The starting design is a 64-residue minibinder that rests its second helix against strands and loops of its target, a YdhG-like domain-containing protein from Bacteroidota.

Target sequence: MITPETFLETYKPEVRDIALKIRELVRAVLPDAHESVQTGYRTITYGTGPRMSDEICYIAPLSSSVNLGFHYGTQLPDPNGLLRGTGRLLRHIKFDAADQVDNPAVRVLLQAAKTHGKF

Starting design: EDKVITLTKKVVKELGLEDLGYGVYKKNGKYYAVVYDKDTKTYKVSEPQDTEDEAMEAALEILQ

Here is the predicted structure of the unmutated complex.
Amino acid sequence: MITPETFLETYKPEVRDIALKIRELVRAVLPDAHESVQTGYRTITYGTGPRMSDEICYIAPLSSSVNLGFHYGTQLPDPNGLLRGTGRLLRHIKFDAADQVDNPAVRVLLQAAKTHGKF
Amino acid sequence: EDKVITLTKKVVKELGLEDLGYGVYKKNGKYYAVVYDKDTKTYKVSEPQDTEDEAMEAALEILQ
């Protein structure tokens, strides 16, 4: 089973650094979440259990950015307009620099997702 | 999602897509999300995307 650290080593340093900073925040807000690397979809997932239906959010590193995705993102309050996407439920925040993770609205969205997931 | 097409395995094979190994496929300079739905035993295929990143985003939206 691959670790998040080993998974992220395949990405360039700036992408890996963003993903690690997001991971630190997610683990702080969701300390009881099941963390799993999904190599088939190239994500680190977080949920109340091991099933895909249990997933609350995910980290998806891309070529030059990192997405923090929310499986029920359309149901979360987003007063600062951070969420992107066109799916029926899934939305994401796109980060292209690590300091964007410091925006307090990111933690607020993660806390809302935690409450929605009923940890 | 709104533009996701549901196809059988036979039709997906006939499309001649190159499997990139993580739910993303390529043909003629375009990228596609192709996700198997085991409940219906069919494939969901995204609209053509200009980049691999966009197709990866589409794949995750289909999985919800």
């Amino acid at each position: 089973m691959i670790t998040p650290e080993t998974f992220l080593e395949t990405y360039k340093p700036e992408v890996r650094d963003i993903a690690l900073k997001i991971r630190e925040l997610v683990r702080a807000v969701l300390p009881d979440a099941h963390e799993s690397v999904q190599t088939g979809y190239r994500t680190i997932t977080y949920g109340t259990g091991p099933r895909m239906s249990d997933e609350i959010c995910y980290i998806a590193p891309l070529s030059s950015s990192v997405n923090l995705g929310f499986h029920y993102g359309t149901q979360l309050p987003d007063p600062n307009g951070l969420l992107r996407g066109t799916g029926r439920l899934l939305r994401h925040i796109k980060f292209d620099a690590a300091d964007q993770v410091d925006n307090p609205a990111v933690r607020v969205l993660l806390q809302a997702a935690k409450t929605h997931g009923k940890f | 999602e709104d533009k996701v097409i549901t196809l059988t395995k036979k039709v997906v094979k006939e499309l001649g897509l190159e499997d990139l190994g993580y739910g993303v496929y390529k043909k003629n300079g375009k990228y596609y999300a192709v996700v198997y739905d085991k409940d219906t035993k069919t494939y969901k295929v995204s609209e053509p995307q200009d980049t691999e990143d966009e197709a990866m985003e589409a794949a995750l939206e289909i999985l919800q």

Every structure and binding effect described here is predicted by computation, not measured.

Along that helix, the binder's Met56, Leu60 and Leu63 supply nonpolar contacts, while Asp53, Glu57 and Glu61 form hydrogen bonds. Its loop residues Glu1, Tyr22 and Gln64 also touch the target. Each trial edits the current lead, the best design so far, and is compared with it.

Trial 1. Binder Tyr22 lies against target Arg42, while Glu61 hydrogen-bonds to target Thr86 and touches Gly87 and Leu90. What do Y22Q and E61Y do together?

Prediction: The pair ranks far worse, and no reliable bound arrangement emerges. Either edit could be responsible.

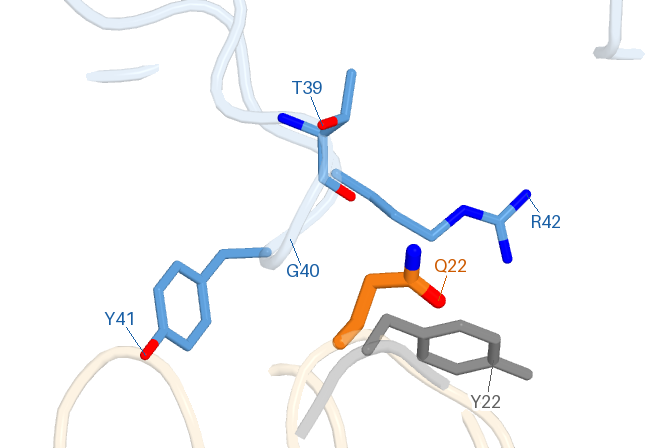
Y22Q overlaid near target Tyr41 and Arg42, with the old side chain gray, the new one orange and target residues blue. Each close-up shows one of several predicted models, with close polar atoms joined by dashes; only those that persist from model to model count as bonds in the text.

Trial 2. Binder Gly23, in a loop, grazes target Gly40; Glu57 hydrogen-bonds to target Asn67 and forms a salt bridge with Lys94. How do G23T and E57Y fare?

Prediction: They are predicted to diminish binding greatly, leaving the binder's placement uncertain. Losing the charge pair is a plausible cause, though added bulk at either position may contribute.

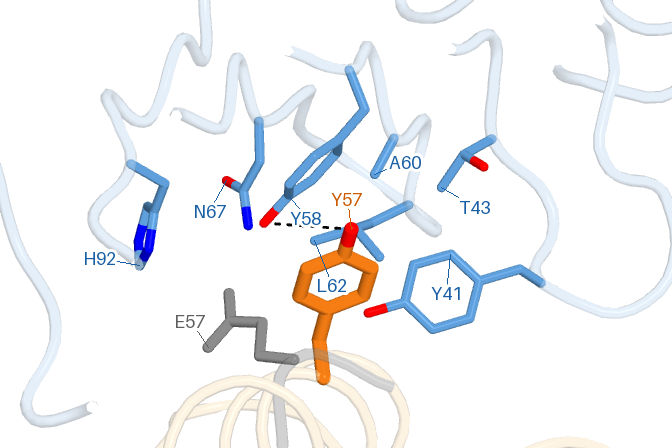
E57Y beside target Tyr58, Leu62, Asn67 and His92.

Trial 3. Binder Leu60 rests on target Thr43 and Tyr58, and Leu63 on target Tyr41. What follows from L60I and L63M?

Prediction: The edits are predicted to be harmless but bring no clear gain, so they are not kept. Both new side chains retain the old partners, although binder Glu61 loses its hydrogen bond to the target's Thr86 backbone and its contact with Gly87. These positions seem to accept similarly sized hydrophobic residues.

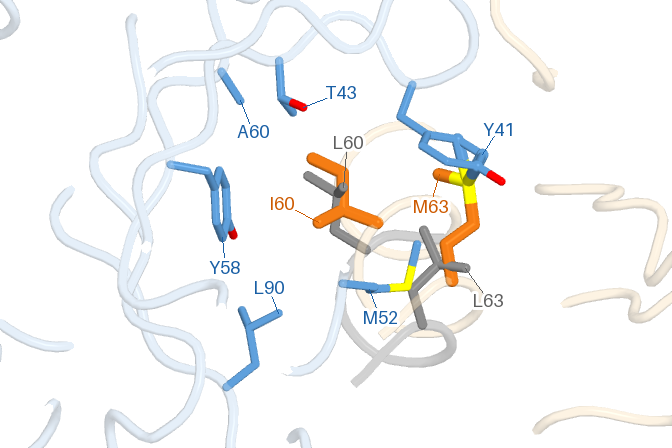
L60I and L63M with target Tyr41, Thr43 and Tyr58.

Trial 4. Binder Glu61 hydrogen-bonds to both the backbone and side chain of target Thr86. What happens when E61Q turns its carboxylate into an amide?

Prediction: This is computed to be strongly unfavorable, with no dependable docking. Glutamine is nearly the same size, so the charge probably matters: a carboxylate is a stronger acceptor for backbone NH and hydroxyl groups.

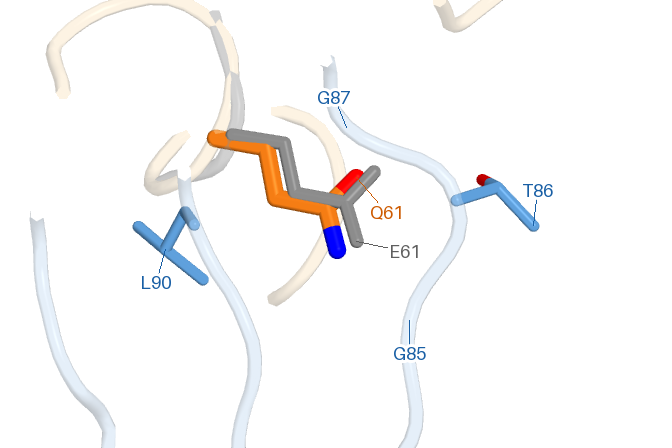
E61Q overlaid near target Gly85, Thr86, Gly87 and Leu90.

Trial 5. Gln64, at the binder's C-terminus, leans on target Leu90. How does Q64R compare?

Prediction: It ranks worse, and its position on the target is unclear. A longer, positive side chain may suit this nonpolar neighbor poorly, but no trustworthy contacts confirm that.

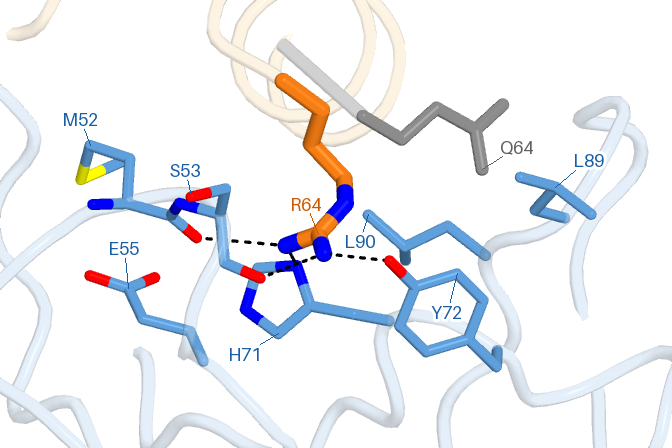
Q64R near target His71, Tyr72 and Leu90.

Trial 6. E61D shortens the binder's acid that reaches target Thr86 and Gly87. What is the effect?

Prediction: The edit is predicted to be harmful, and the complex cannot be modelled with confidence. The setback is smaller than with E61Q, suggesting that charge helps but glutamate's reach is needed too.

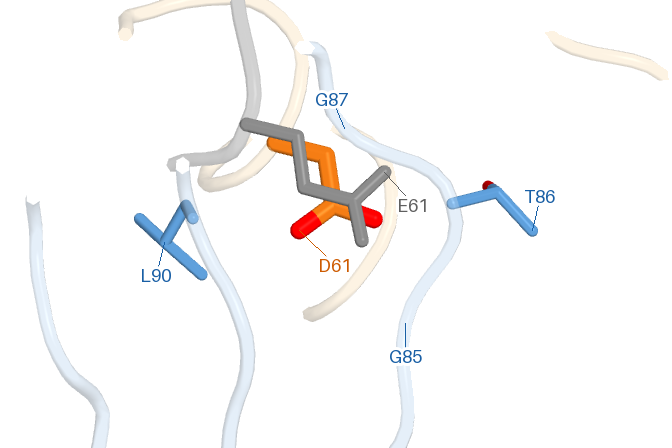
E61D beside target Thr86, Gly87 and Leu90.

Trial 7. Binder Glu57 pairs with target Lys94 and hydrogen-bonds to Asn67. What does E57K do?

Prediction: It is predicted to diminish binding sharply, with no convincing fit to the target. Reversing the charge likely turns attraction to target Lys94 into repulsion.

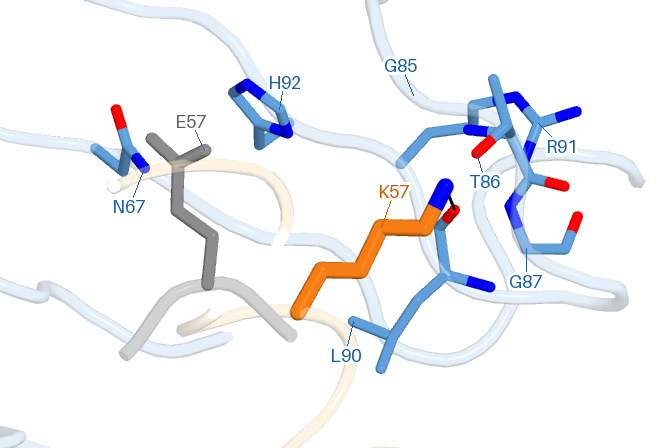
E57K among target Asn67, Leu90 and His92.

Trial 8. Binder Asp53 touches target Leu62 and hydrogen-bonds to Ser63, while Glu61 holds the target's Thr86 loop. Where do D53Y and E61R rank?

Prediction: Together they rank far worse, and the binding geometry is unresolved. Both exchange an acid for something bulkier, so their effects cannot be separated.

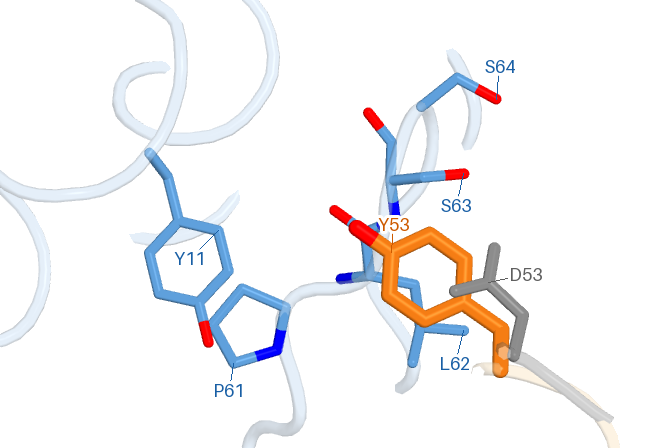
D53Y overlaid near target Leu62, Ser63 and Ser64.

Trial 9. E57W and E61L place hydrophobic side chains where the binder meets target Asn67, Lys94 and Thr86. What results?

Prediction: The combination is computed to be highly unfavorable and yields no credible complex. Neither side chain can mimic a carboxylate, which probably leaves those polar target groups without their partners.

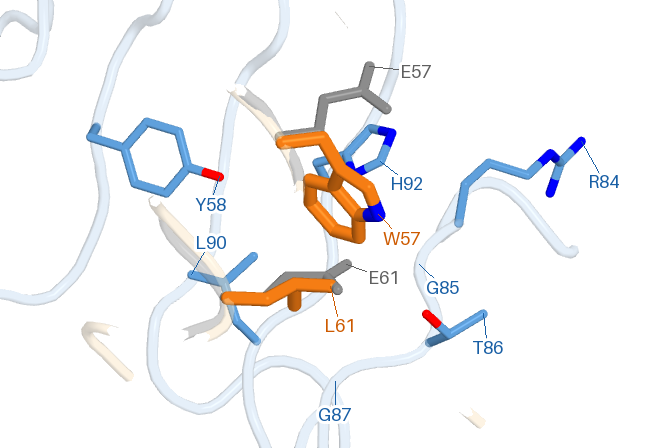
E57W and E61L overlaid near target Tyr58, Thr86, Leu90 and His92.

Trial 10. Ala59, on the binder's second helix, has no consistent contact with the target. What does A59V change?

Prediction: The modelled interface improves greatly, and this variant becomes the current lead. Val59 reaches target Tyr41, and its extra methyl groups likely help bury the aromatic ring. Elsewhere, binder Glu57 gains contact with target Leu62, while Glu61 loses contact with target Leu90.

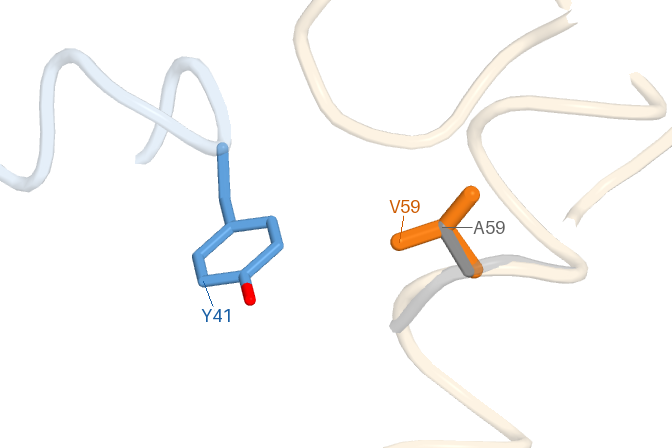
A59V beside target Tyr41.

Trial 11. Asp2, in the binder's N-terminal loop, only brushes target Thr86. How does D2E fare?

Prediction: The ranking is essentially unchanged, and the edit is not carried forward. Glu2 finds no lasting partner, so a longer acid apparently adds little here.

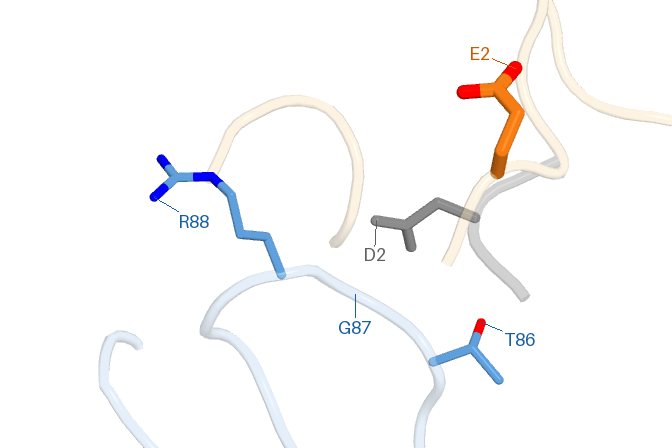
D2E near target Thr86, Gly87 and Arg88.

Trial 12. Binder Tyr22 and Met56 both lie against target Arg42, and Met56 also meets target Leu62. What comes of Y22E with M56H?

Prediction: The modelled interface deteriorates badly. Glu22 touches target Gly40 instead of Arg42; His56 keeps methionine's partners and adds a hydrogen bond to the target's Tyr41 backbone. Binder Glu61 loses its bond to the side chain of target Thr86. That loss, or the cost of burying more polar groups, may outweigh the new bond.

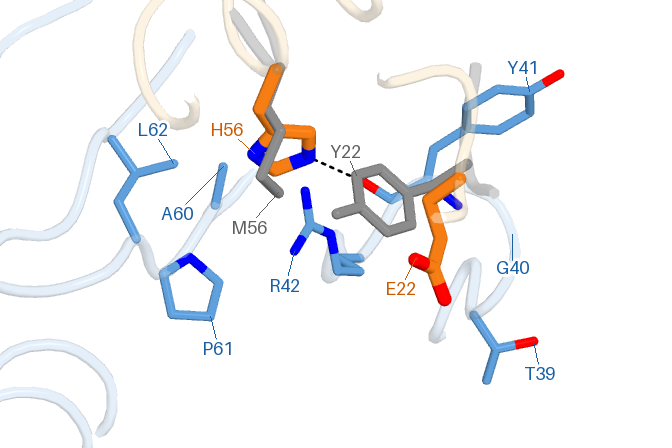
M56H and Y22E with target Gly40, Tyr41, Arg42 and Leu62.

Trial 13. Binder Leu60 covers target Thr43 and Tyr58, and Glu61 bonds to target Thr86. What do L60G and E61L do?

Prediction: They are predicted to be very harmful, with no well-defined placement. Glycine removes a packing side chain and tends to loosen helices, while leucine cannot make glutamate's hydrogen bonds; either might suffice.

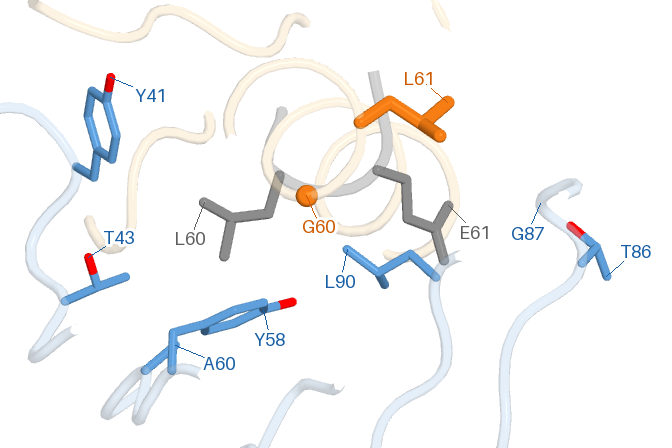
E61L and L60G near target Thr43, Tyr58 and Thr86.

Trial 14. Binder Tyr22 contacts target Arg42, and Glu57 engages target Leu62, Asn67 and Lys94. How do Y22F and E57Q compare with the current lead?

Prediction: They rank far worse, leaving the bound arrangement in doubt. Both roughly preserve shape, and the lost salt bridge would fit the E57K result, but the missing tyrosine hydroxyl cannot be excluded.

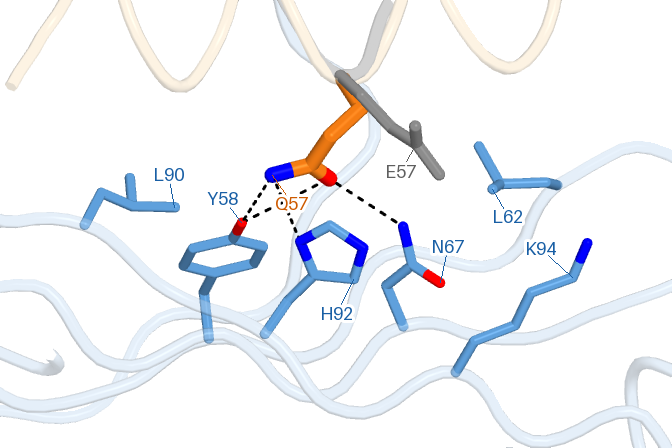
E57Q among target Leu62, Asn67 and Lys94.

Trial 15. Binder Asp2 skims target Thr86, and Ala58, on the second helix, has no regular target partner. What is the effect of D2V with A58L?

Prediction: The pair is predicted to boost binding, and both edits join A59V in the current lead. Binder Glu1 and Val2 now form backbone hydrogen bonds with the backbone of target Thr86, which Leu58 lightly touches. Binder Glu61 also settles against target Gly85 and Thr86. The edits may help seat the N-terminus along this loop, though neither can be credited alone.

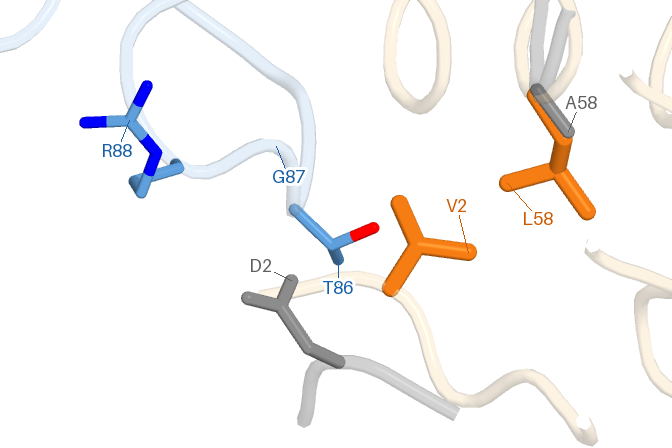
D2V and A58L beside target Thr86, Gly87 and Arg88.

Trial 16. Binder Asp53 nestles against target Leu62 and Ser63, hydrogen-bonding to the serine's backbone and hydroxyl. What happens with D53N?

Prediction: The edit is computed to be very unfavorable, and the binder shifts. Asn53 now bonds to target Ser65 and Asn67, while binder Glu52 takes up the target's Ser63 backbone. The N-terminal bonds to target Thr86 vanish, as does the contact between binder Met56 and target Arg42. Despite the new contacts, the carboxylate seems necessary to keep the helix in register.

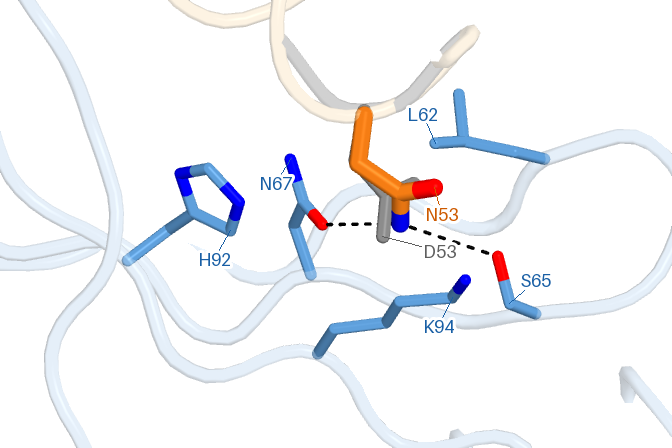
D53N overlaid near target Leu62, Ser65, Asn67, His92 and Lys94.

Trial 17. Binder Tyr22 sits against target Arg42, while Glu61 fits along target Gly85 to Gly87, bonding to Thr86 and Gly87. How do Y22M and E61H fare?

Prediction: This variant ranks far worse and cannot be placed reliably. That matches the other replacements of Glu61, although losing the tyrosine ring may also count.

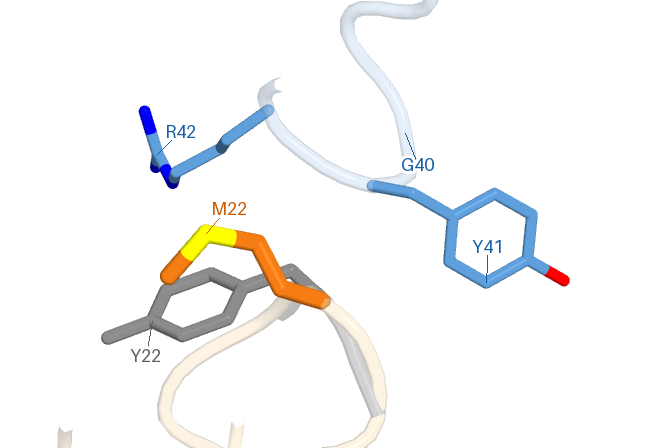
Y22M overlaid near target Gly40, Tyr41 and Arg42.

Trial 18. Binder Glu1 bonds through its backbone to target Thr86, and Asp53 bonds to target Ser63. What follows from E1P and D53A?

Prediction: The modelled interface deteriorates severely as the binder moves. Pro1 only grazes target Thr86, and Ala53 scarcely reaches target Leu62. Binder Val2 loses its bond to target Thr86, and Met56 leaves target Arg42. New hydrogen bonds from binder Glu57 and Glu61 to target His92 and Arg88, respectively, apparently do not compensate. The resemblance to D53N points toward the lost aspartate, but proline may contribute.

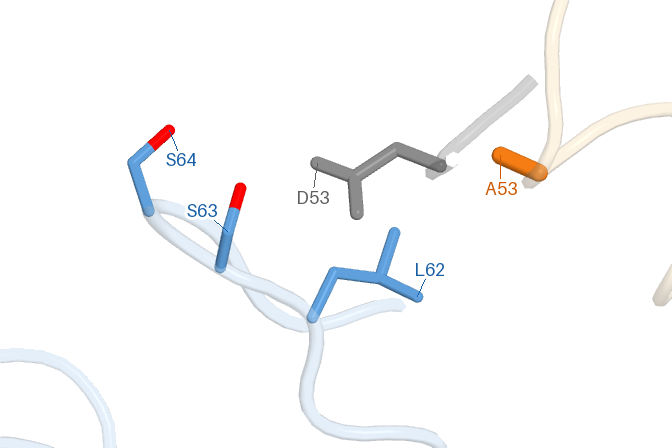
D53A beside target Leu62, Ser63 and Ser64.

The best design overall comes from trial 15 and carries D2V, A58L and A59V. It ranks far better than the start, and its interface is predicted with confidence.

Final design: EVKVITLTKKVVKELGLEDLGYGVYKKNGKYYAVVYDKDTKTYKVSEPQDTEDEAMELVLEILQ

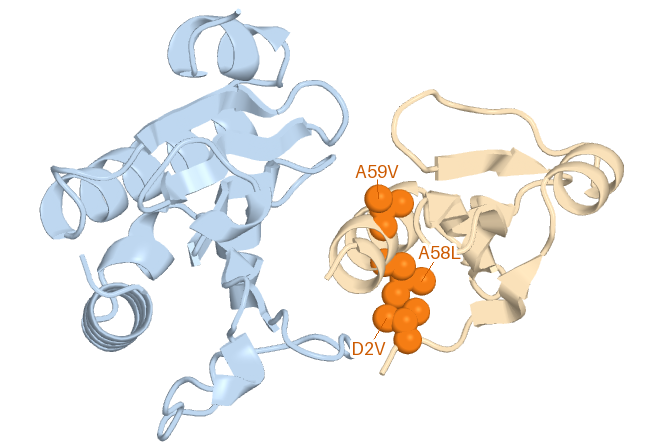
The whole final complex, with the target pale blue, the binder pale orange and side chains that differ from the start as orange spheres.

Against this target, the predictions favor a binder helix with precisely placed acids: Asp53 for target Ser63, Glu57 for target Asn67 and Lys94, and Glu61 for the target's Thr86 loop. Beside them, they favor nonpolar packing, with binder Val59 and Leu63 on target Tyr41, Leu60 on target Thr43 and Tyr58, and Met56 on target Arg42 and Leu62. Valine at 59 gives the largest predicted gain, and isoleucine at 60 with methionine at 63 is tolerated. Binder Val2 and Leu58 are favored as a pair, accompanied by backbone bonding to target Thr86.

The predictions argue against neutralizing binder Asp53, reversing the charge of Glu57, neutralizing or shortening Glu61, and placing arginine at 64. Keeping binder Tyr22 and Met56 and avoiding glycine at 60 also look prudent, although that evidence comes only from combined edits.